The target is a nucleotidyltransferase domain-containing protein: MSVRIWKADRQRIQSGLARWLKEIIEPAREVREVWLFGSYARGEEWPGSDVDLLLIVREAEGRFEDRALRYIPLRSDLPLEIFVYTEEEARALSGQPGSLVWIAFREGQCLWRREEDPGSGE

The starting binder is a 77-residue minibinder: SEKRRKRLLKEFDELLPDIIKYYKENGINIVKDKDFKYKFQKTRRRLDIILKNPEFSKYYKSLSFMHKGYIVEFDIQ

Predicted structure:
Amino acid sequence: MSVRIWKADRQRIQSGLARWLKEIIEPAREVREVWLFGSYARGEEWPGSDVDLLLIVREAEGRFEDRALRYIPLRSDLPLEIFVYTEEEARALSGQPGSLVWIAFREGQCLWRREEDPGSGE
Amino acid sequence: SEKRRKRLLKEFDELLPDIIKYYKENGINIVKDKDFKYKFQKTRRRLDIILKNPEFSKYYKSLSFMHKGYIVEFDIQ
């Protein structure tokens, strides 16, 4: 095992996010929404700022702090900070000033949303 | 295998001095940095999970985290 250390750059991060959405998020059918927040959403990032992501899922299992493990890119290692909330939790927290959900919805950017099947209404 | 998993986890831990040296050479002291320690241990946990699941080890080439403007990338092979 070896280690390499190098300066982060914005273009590499953006390309990695696009791959992550396609490879990890799209196949994970429980994921409904992905929000970018924090310094990246405000345009205040340094090249090495963490990428803060809020995932809203239909359901989640296990401890809150462990939920993110299933969404970490196994093939593409991005410096992501991932926070996972259920739709029910997000609805409750979106009205609470200072919660991560409230911050993300107010200051953040929705990067990705799962489209509903238009034929599923009946 | 269990033997390979234990060896690679040991090798991961043994890389910490090199990382400390790199940051120090760039003016950053991470020895008592709680955020660095958290990210290092979190990455170790991910490595352990990958190595326990043989179907994942086929696809994994590296793990990384970002701290204070640097990407720290571990080559698993």

The site centers on the target's N-terminal strand, Ser2 to Lys7, which pairs with the binder's second strand through backbone hydrogen bonds. The binder's first helix covers target Met1, Val3 and Ile5, while its second helix forms salt bridges with target Asp50, Asp66 and Glu81. All structures and outcomes here are computed predictions, with no binding measured. Each design is made from, and compared with, the best one so far, called the incumbent. Substitutions are always in the binder.

What happens with glutamate in place of Ile71, a second-strand residue that touches target Trp6, Ala8 and Pro79? Predicted stability is about the same, so the starting design remains the incumbent. Glu71 keeps the backbone hydrogen bond and packing with Trp6, and exchanges the other contacts for a salt bridge to target Arg12. The new charge pair may roughly repay the lost nonpolar contact.

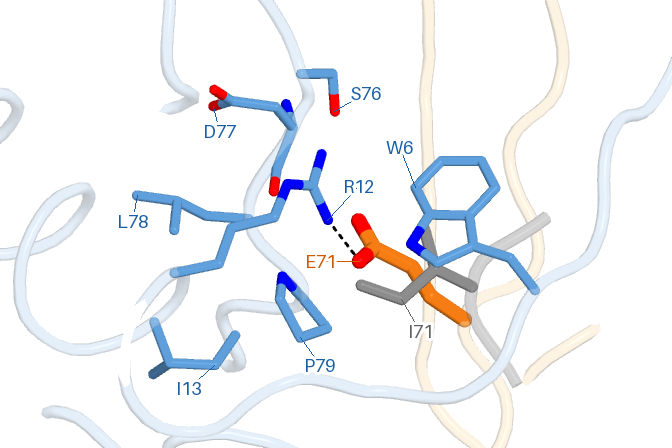
Glutamate in place of Ile71, with the old side chain gray, the new one orange, and target residues including Trp6, Arg12 and Pro79 blue. The close-ups each come from a single predicted structure, whose polar contacts are dashed; the text follows the consensus of the predictions, so the two can differ.

In the first helix, Leu15 rests against target Met1, Ser2 and Val3. How does valine in place of Leu15 fare? The modelled complex is about as stable as before, and the incumbent stays. The shorter side chain reaches only Val3, but binder Glu11 and Phe74 gain packing against Met1, which may compensate.

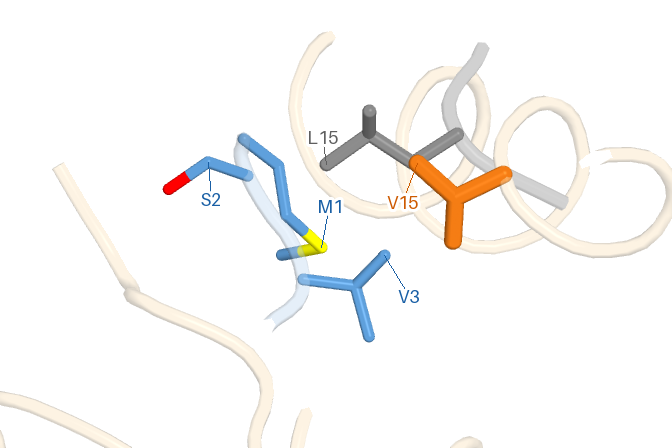
Valine in place of Leu15, beside target Met1, Ser2 and Val3.

What about leucine in place of Phe56, a third-helix residue with no consistent target contact? This substitution is predicted to stabilize the complex, and the design becomes the incumbent. Leu56 only grazes target Leu69, too little to explain the gain; perhaps it lets the binder's helices settle differently against the target.

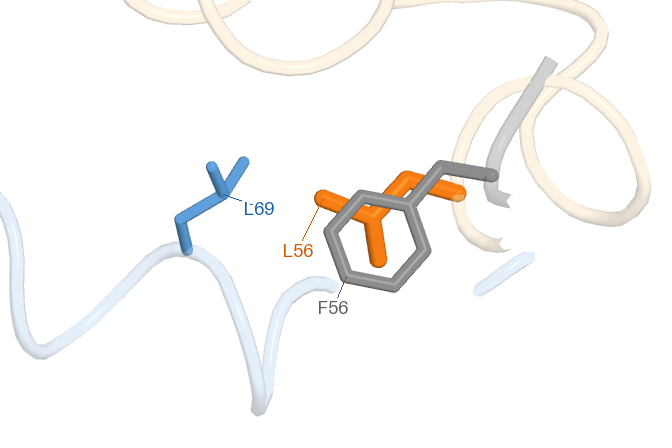
Leucine in place of Phe56 near target Leu69, with the old binder overlaid on the new pose.

Arg46, in the binder's second helix, lies against target Leu69 and Ile72. What follows from glycine in place of Arg46? It is predicted to destabilize the complex severely and is dropped. The binder can no longer be placed reliably, so its new contacts are unknown. Glycine removes the side chain that covered this nonpolar patch and tends to loosen helices, and either effect could matter.

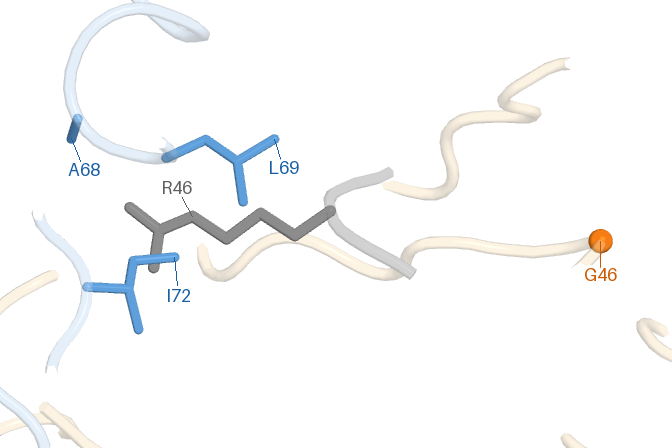
Glycine in place of Arg46, overlaid on the earlier pose beside target Ala68, Leu69 and Ile72.

How does the complex respond to asparagine in place of Ser62, a first-strand residue that just brushes target Ser76? The prediction is essentially unchanged, and serine stays. Asn62 makes the same faint contact, so one small polar side chain seems to serve about as well as the other.

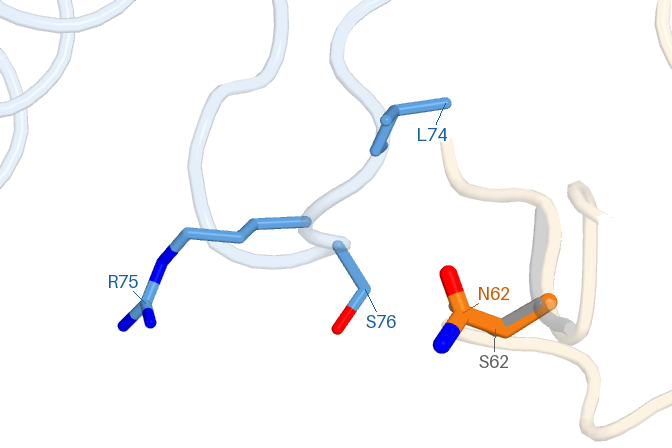
Asparagine in place of Ser62, near target Leu74, Arg75 and Ser76.

Binder Arg45, in the second helix, forms a salt bridge with target Asp66 but also lies against the like-charged target Arg63. Which way does glutamine in place of Arg45 tip the balance? It is predicted to destabilize the complex, so arginine stays. Gln45 has no lasting target contact, binder Arg46 and Ile50 lose target Leu69, and binder Ile71 loses target Pro79. The salt bridge apparently outweighs any repulsion and may hold the helix in position.

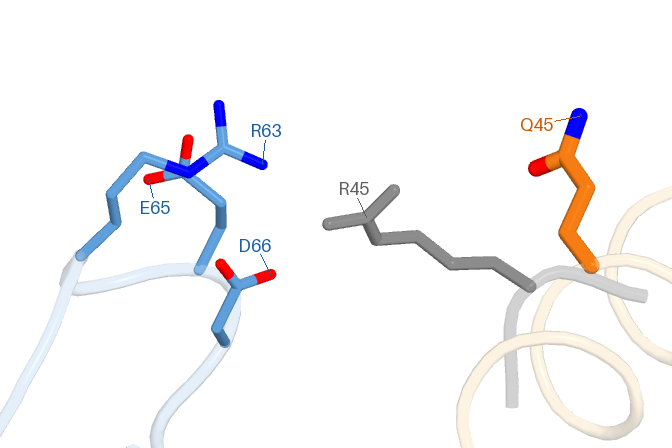
Glutamine in place of Arg45, with target Arg63, Glu65 and Asp66.

What comes of combining leucine in place of Ile19, which meets target Val3 and Ile5 from the first helix, with phenylalanine in place of Ile76, which skims target Met1 from the binder's tail? Together they are predicted to stabilize the complex, and both enter the incumbent. Each new residue keeps its predecessor's contacts, while binder Leu15 loses target Ser2. The contacts do not explain the gain, and neither substitution can be credited alone.

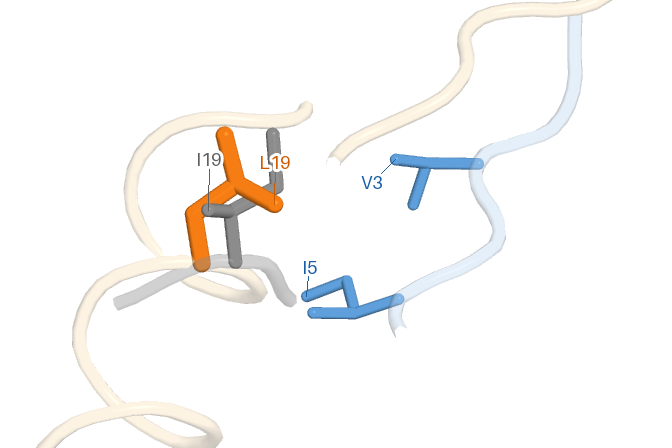
Leucine in place of Ile19, beside target Val3 and Ile5.

On the binder's second strand, Phe74 sits against target Val3. What does serine in place of Phe74 do? The prediction is a strongly destabilized complex, and the incumbent stands. No dependable arrangement of the chains emerges. A small polar side chain probably leaves a gap where the ring covered the nonpolar face of the target strand.

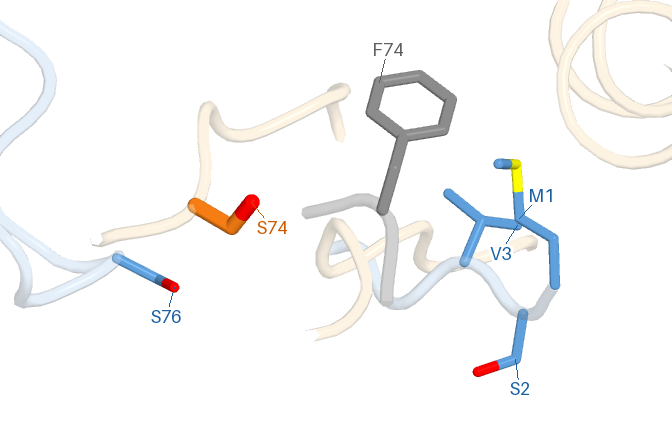
Serine in place of Phe74, overlaid on the earlier pose with target Met1, Ser2, Val3 and Ser76.

The next design has lysine in place of Arg45, the partner of target Asp66, and phenylalanine in place of Met66, a first-strand residue touching target Ala8 and Pro79. How does it compare? The pair is predicted to destabilize the complex greatly, and neither is kept. Lys45 loses the salt bridge and only grazes target Glu65. Phe66 adds contact with target Gly48 and Ser49, while binder Ile71 loses Pro79. Positive charge alone may not suffice at position 45, though the bulkier ring could share the blame.

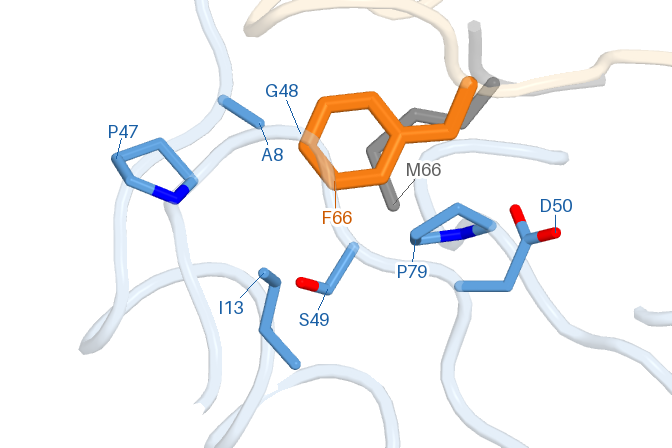
Phenylalanine in place of Met66, among target Ala8, Gly48, Ser49 and Pro79.

What of glutamate in place of Arg46, which now touches target Leu69, together with valine in place of Ile49, its second-helix neighbor against target Asp66 and Leu69? The complex is predicted to be destabilized, and the design is set aside. Glu46 touches Leu69 and target Ile72, while Val49 retains only Leu69. Reduced packing or a negative charge in the vicinity of Asp66 could be responsible.

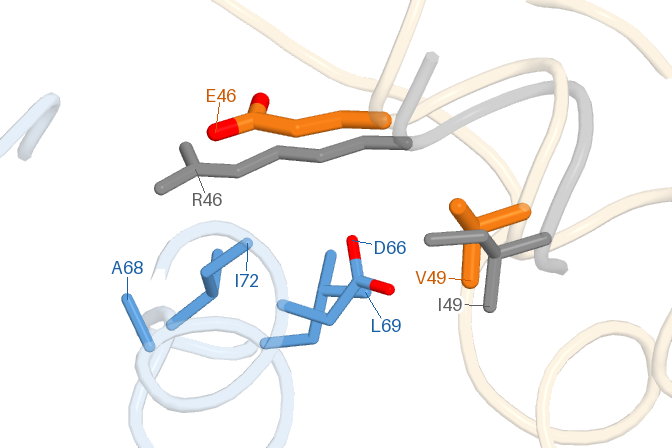
Glutamate in place of Arg46 and valine in place of Ile49, with target Asp66, Leu69 and Ile72.

Binder Ile50 meets target Leu69 from the second helix, and binder Tyr70 lies along target Ile5, Trp6 and Lys7 from the second strand. What results from methionine in place of Ile50 and tryptophan in place of Tyr70? These are predicted to destabilize the complex, so the incumbent holds. Trp70 keeps the same partners, but Met50 has no steady hold on the target. That points toward the lost Leu69 contact, without clearing the tryptophan.

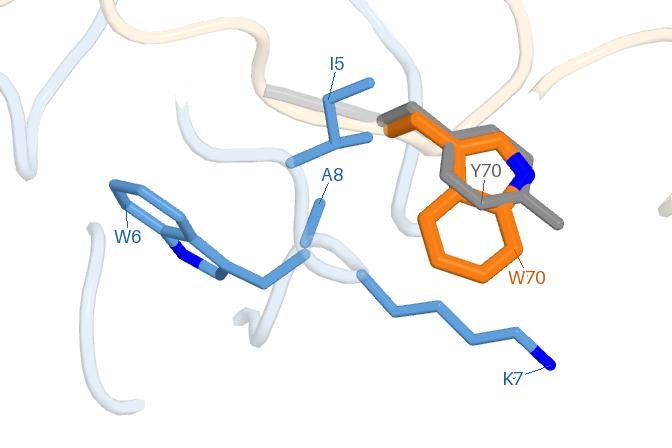
Tryptophan in place of Tyr70, alongside target Ile5, Trp6, Lys7 and Ala8.

Ser64 on the binder's first strand and Glu73 on its second both hydrogen-bond to target Ser76. Glu73 also touches target Trp6 and forms a salt bridge with target Arg4. How do isoleucine in place of Ser64 and glutamine in place of Glu73 fare? They are predicted to destabilize the complex sharply and are discarded. Ile64 loses touch with the target. Gln73 keeps Trp6 and a backbone bond to Arg4 but loses Ser76 and the salt bridge, and binder Tyr60 and Ile71 also shed contacts. A new bridge from binder Asp75 to Arg4 seemingly cannot replace this polar network.

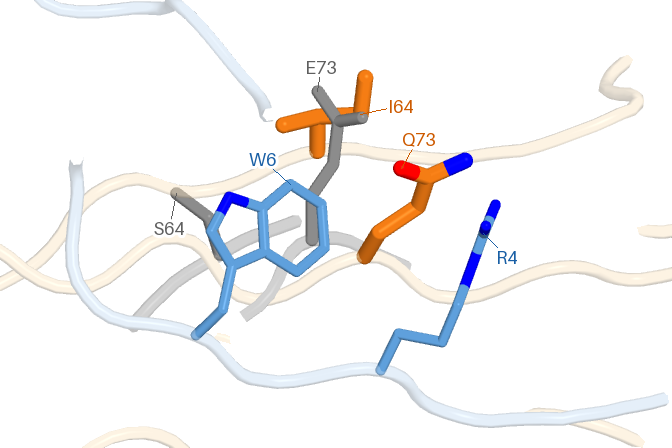
Glutamine in place of Glu73 and isoleucine in place of Ser64, with target Arg4 and Trp6 and the old binder overlaid on the new pose.

What is the effect of methionine in place of Arg45, the residue lying against target Arg63 and paired with Asp66? A large destabilization is predicted, and arginine is retained. The binder's position is too uncertain to assign contacts. Methionine is long and flexible but uncharged, which suggests that reach alone is insufficient here.

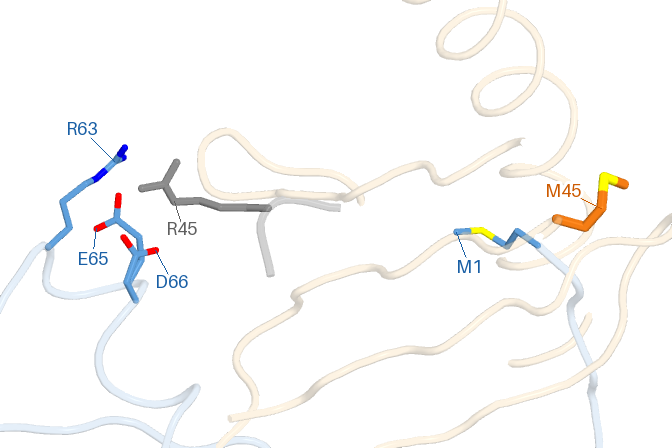
Methionine in place of Arg45, overlaid on the earlier pose near target Arg63, Glu65 and Asp66.

And what about asparagine in place of both Arg45 and Glu73, the salt-bridge partners of target Asp66 and Arg4 respectively? This design is predicted to destabilize the complex and is not carried forward. Asn45 finds no consistent partner. Asn73 keeps the backbone bond to Arg4, touches target Trp6 and hydrogen-bonds to the backbone of target Ser76. Both salt bridges are gone, a plausible cause, although their shares cannot be separated.

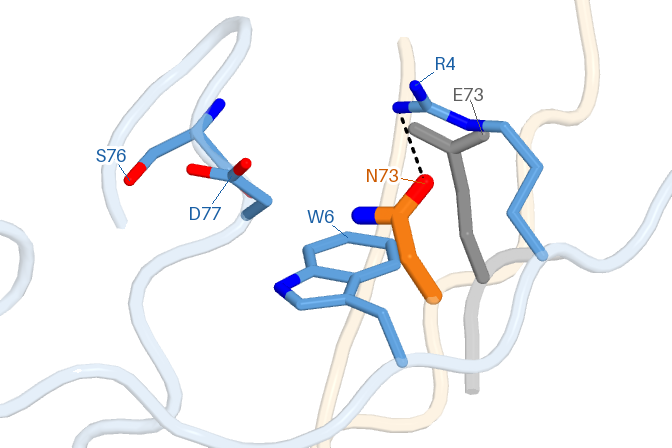
Asparagine in place of Glu73, with target Arg4, Trp6, Ser76 and Asp77.

Tyr59, in the binder's third helix, makes no sustained contact with the target. What does lysine in place of Tyr59 bring? It is predicted to stabilize the complex and joins the incumbent. Lys59 lies against target Leu74, and binder Asp35 is no longer close to the like-charged target Asp50. Lysine's hydrocarbon stretch may supply useful packing, and reduced repulsion may also help.

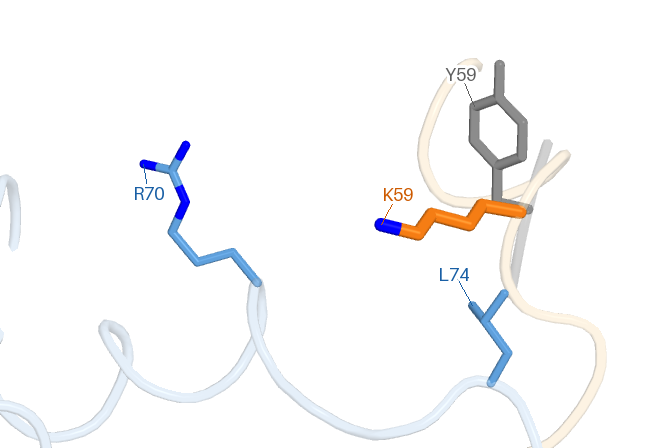
Lysine in place of Tyr59, near target Arg70 and Leu74.

How does isoleucine in place of Leu15 compare, now that this leucine touches target Met1 and Val3? Computed stability hardly moves, and leucine stays. Ile15 keeps both partners. Binder Glu11 and Phe74 gain packing with Met1, while binder Leu47 loses Met1 and Leu19 loses Val3. As with valine, the surrounding cluster appears able to adjust.

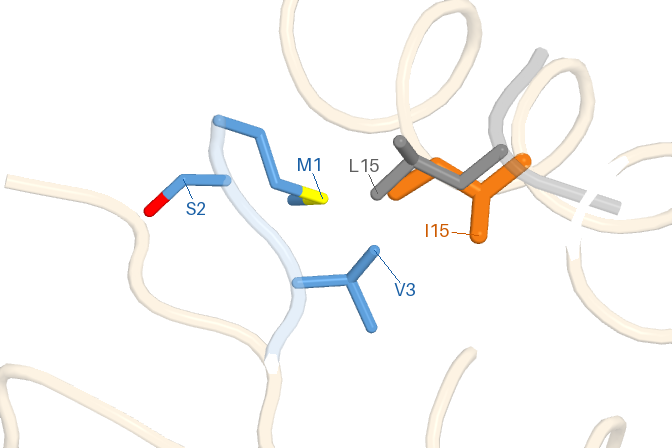
Isoleucine in place of Leu15, beside target Met1, Ser2 and Val3.

Binder Phe12 touches target Met1 from the first helix, and binder Asp75 pairs its backbone with target Ser2 from the second strand. What happens with tyrosine in place of Phe12 and glutamate in place of Asp75? The predicted effect is roughly neutral, leaving the incumbent as it is. Both contacts persist, probably because tyrosine preserves the ring and a backbone bond depends little on side-chain length.

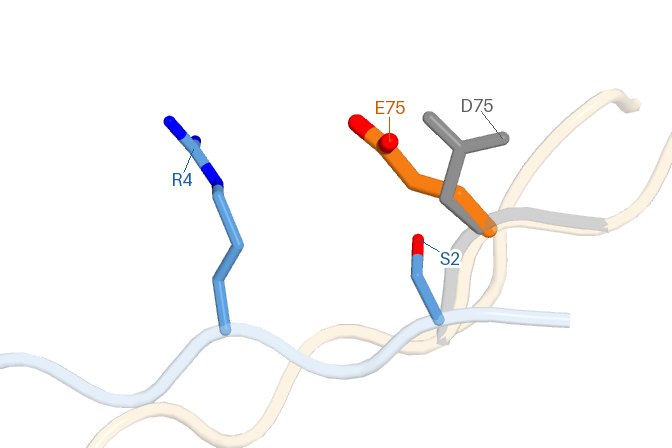
Glutamate in place of Asp75, with target Ser2 and Arg4.

What does leucine in place of Arg45 do, where arginine contacts target Arg63 and Asp66? It is predicted to destabilize the complex heavily and is rejected. As with methionine, no trustworthy placement results. Both nonpolar residues cost more than glutamine did against its own incumbent, suggesting that this charged patch is especially ill suited to a hydrophobic side chain.

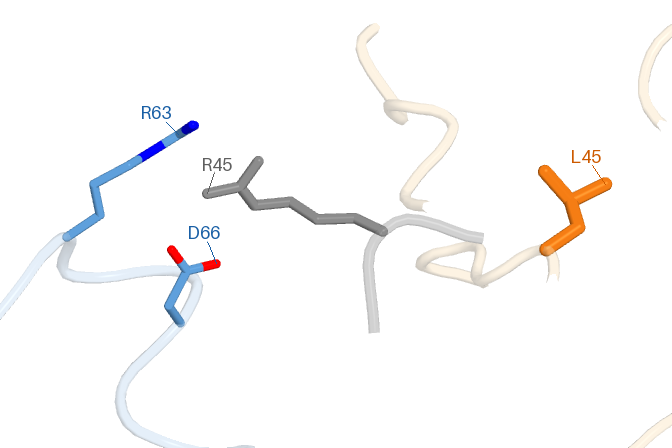
Leucine in place of Arg45, overlaid on the earlier pose beside target Arg63 and Asp66.

How does a design fare with tyrosine in place of Leu8, which meets target Met1 from the first helix, and lysine in place of Arg46, which meets target Leu69? The combination is predicted to destabilize the complex, and neither substitution is adopted. Tyr8 only brushes Met1, whereas Lys46 touches Leu69 and target Ile72. Looser coverage of Met1 is a possible cause, but the lysine may contribute.

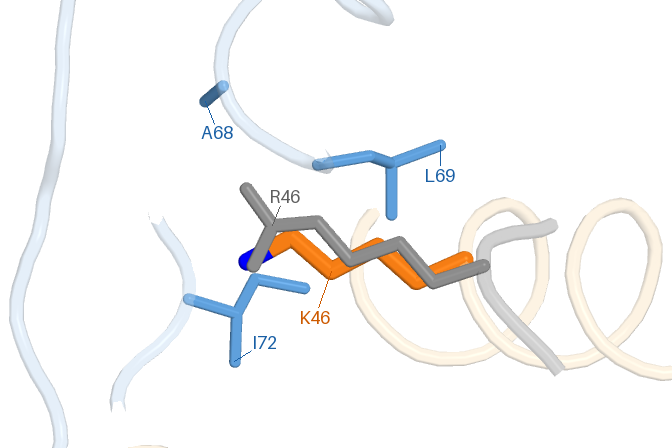
Lysine in place of Arg46, near target Ala68, Leu69 and Ile72.

The best design overall carries leucine in place of Ile19, leucine in place of Phe56, lysine in place of Tyr59 and phenylalanine in place of Ile76. Its interface is modelled with confidence, and its complex is predicted to be far more stable than the starting one.

Its sequence is: SEKRRKRLLKEFDELLPDLIKYYKENGINIVKDKDFKYKFQKTRRRLDIILKNPELSKKYKSLSFMHKGYIVEFDFQ

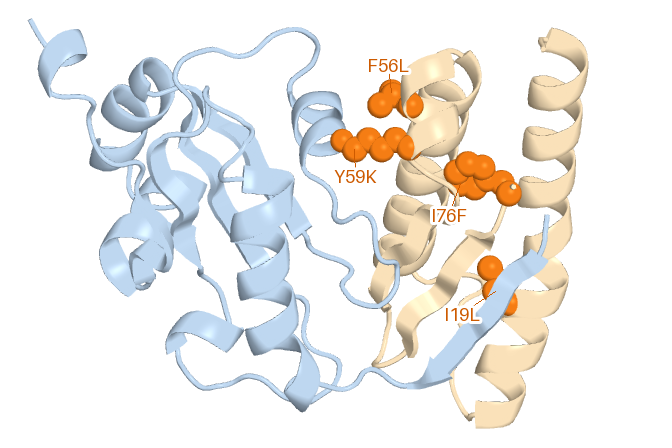
The whole final complex, with the target pale blue, the binder pale orange and the side chains that differ from the start as orange spheres.

The predictions favor a binder that pairs a strand with the target's N-terminal strand and covers target Met1, Val3 and Ile5 with nonpolar side chains, here Leu8, Phe12, Leu15, Leu19 and Phe74. Binder position 74 favors the large hydrophobic ring over serine, whereas position 15 accepts valine or isoleucine and position 71 tolerates glutamate. Binder Ser64 and Glu73, judged together, are favored as polar partners for target Ser76, with the glutamate also bridging to target Arg4.

On the binder's second helix, the clearest preference is for arginine at position 45, facing target Asp66, with Arg46, Ile49 and Ile50 covering target Leu69. Leucine at binder position 56 and lysine at 59 each improve predicted stability, while Leu19 and Phe76 do so as a pair. The predictions argue most strongly against a nonpolar residue at 45, glycine at 46 and serine at 74, and against combining Lys45 with Phe66 or Ile64 with Gln73.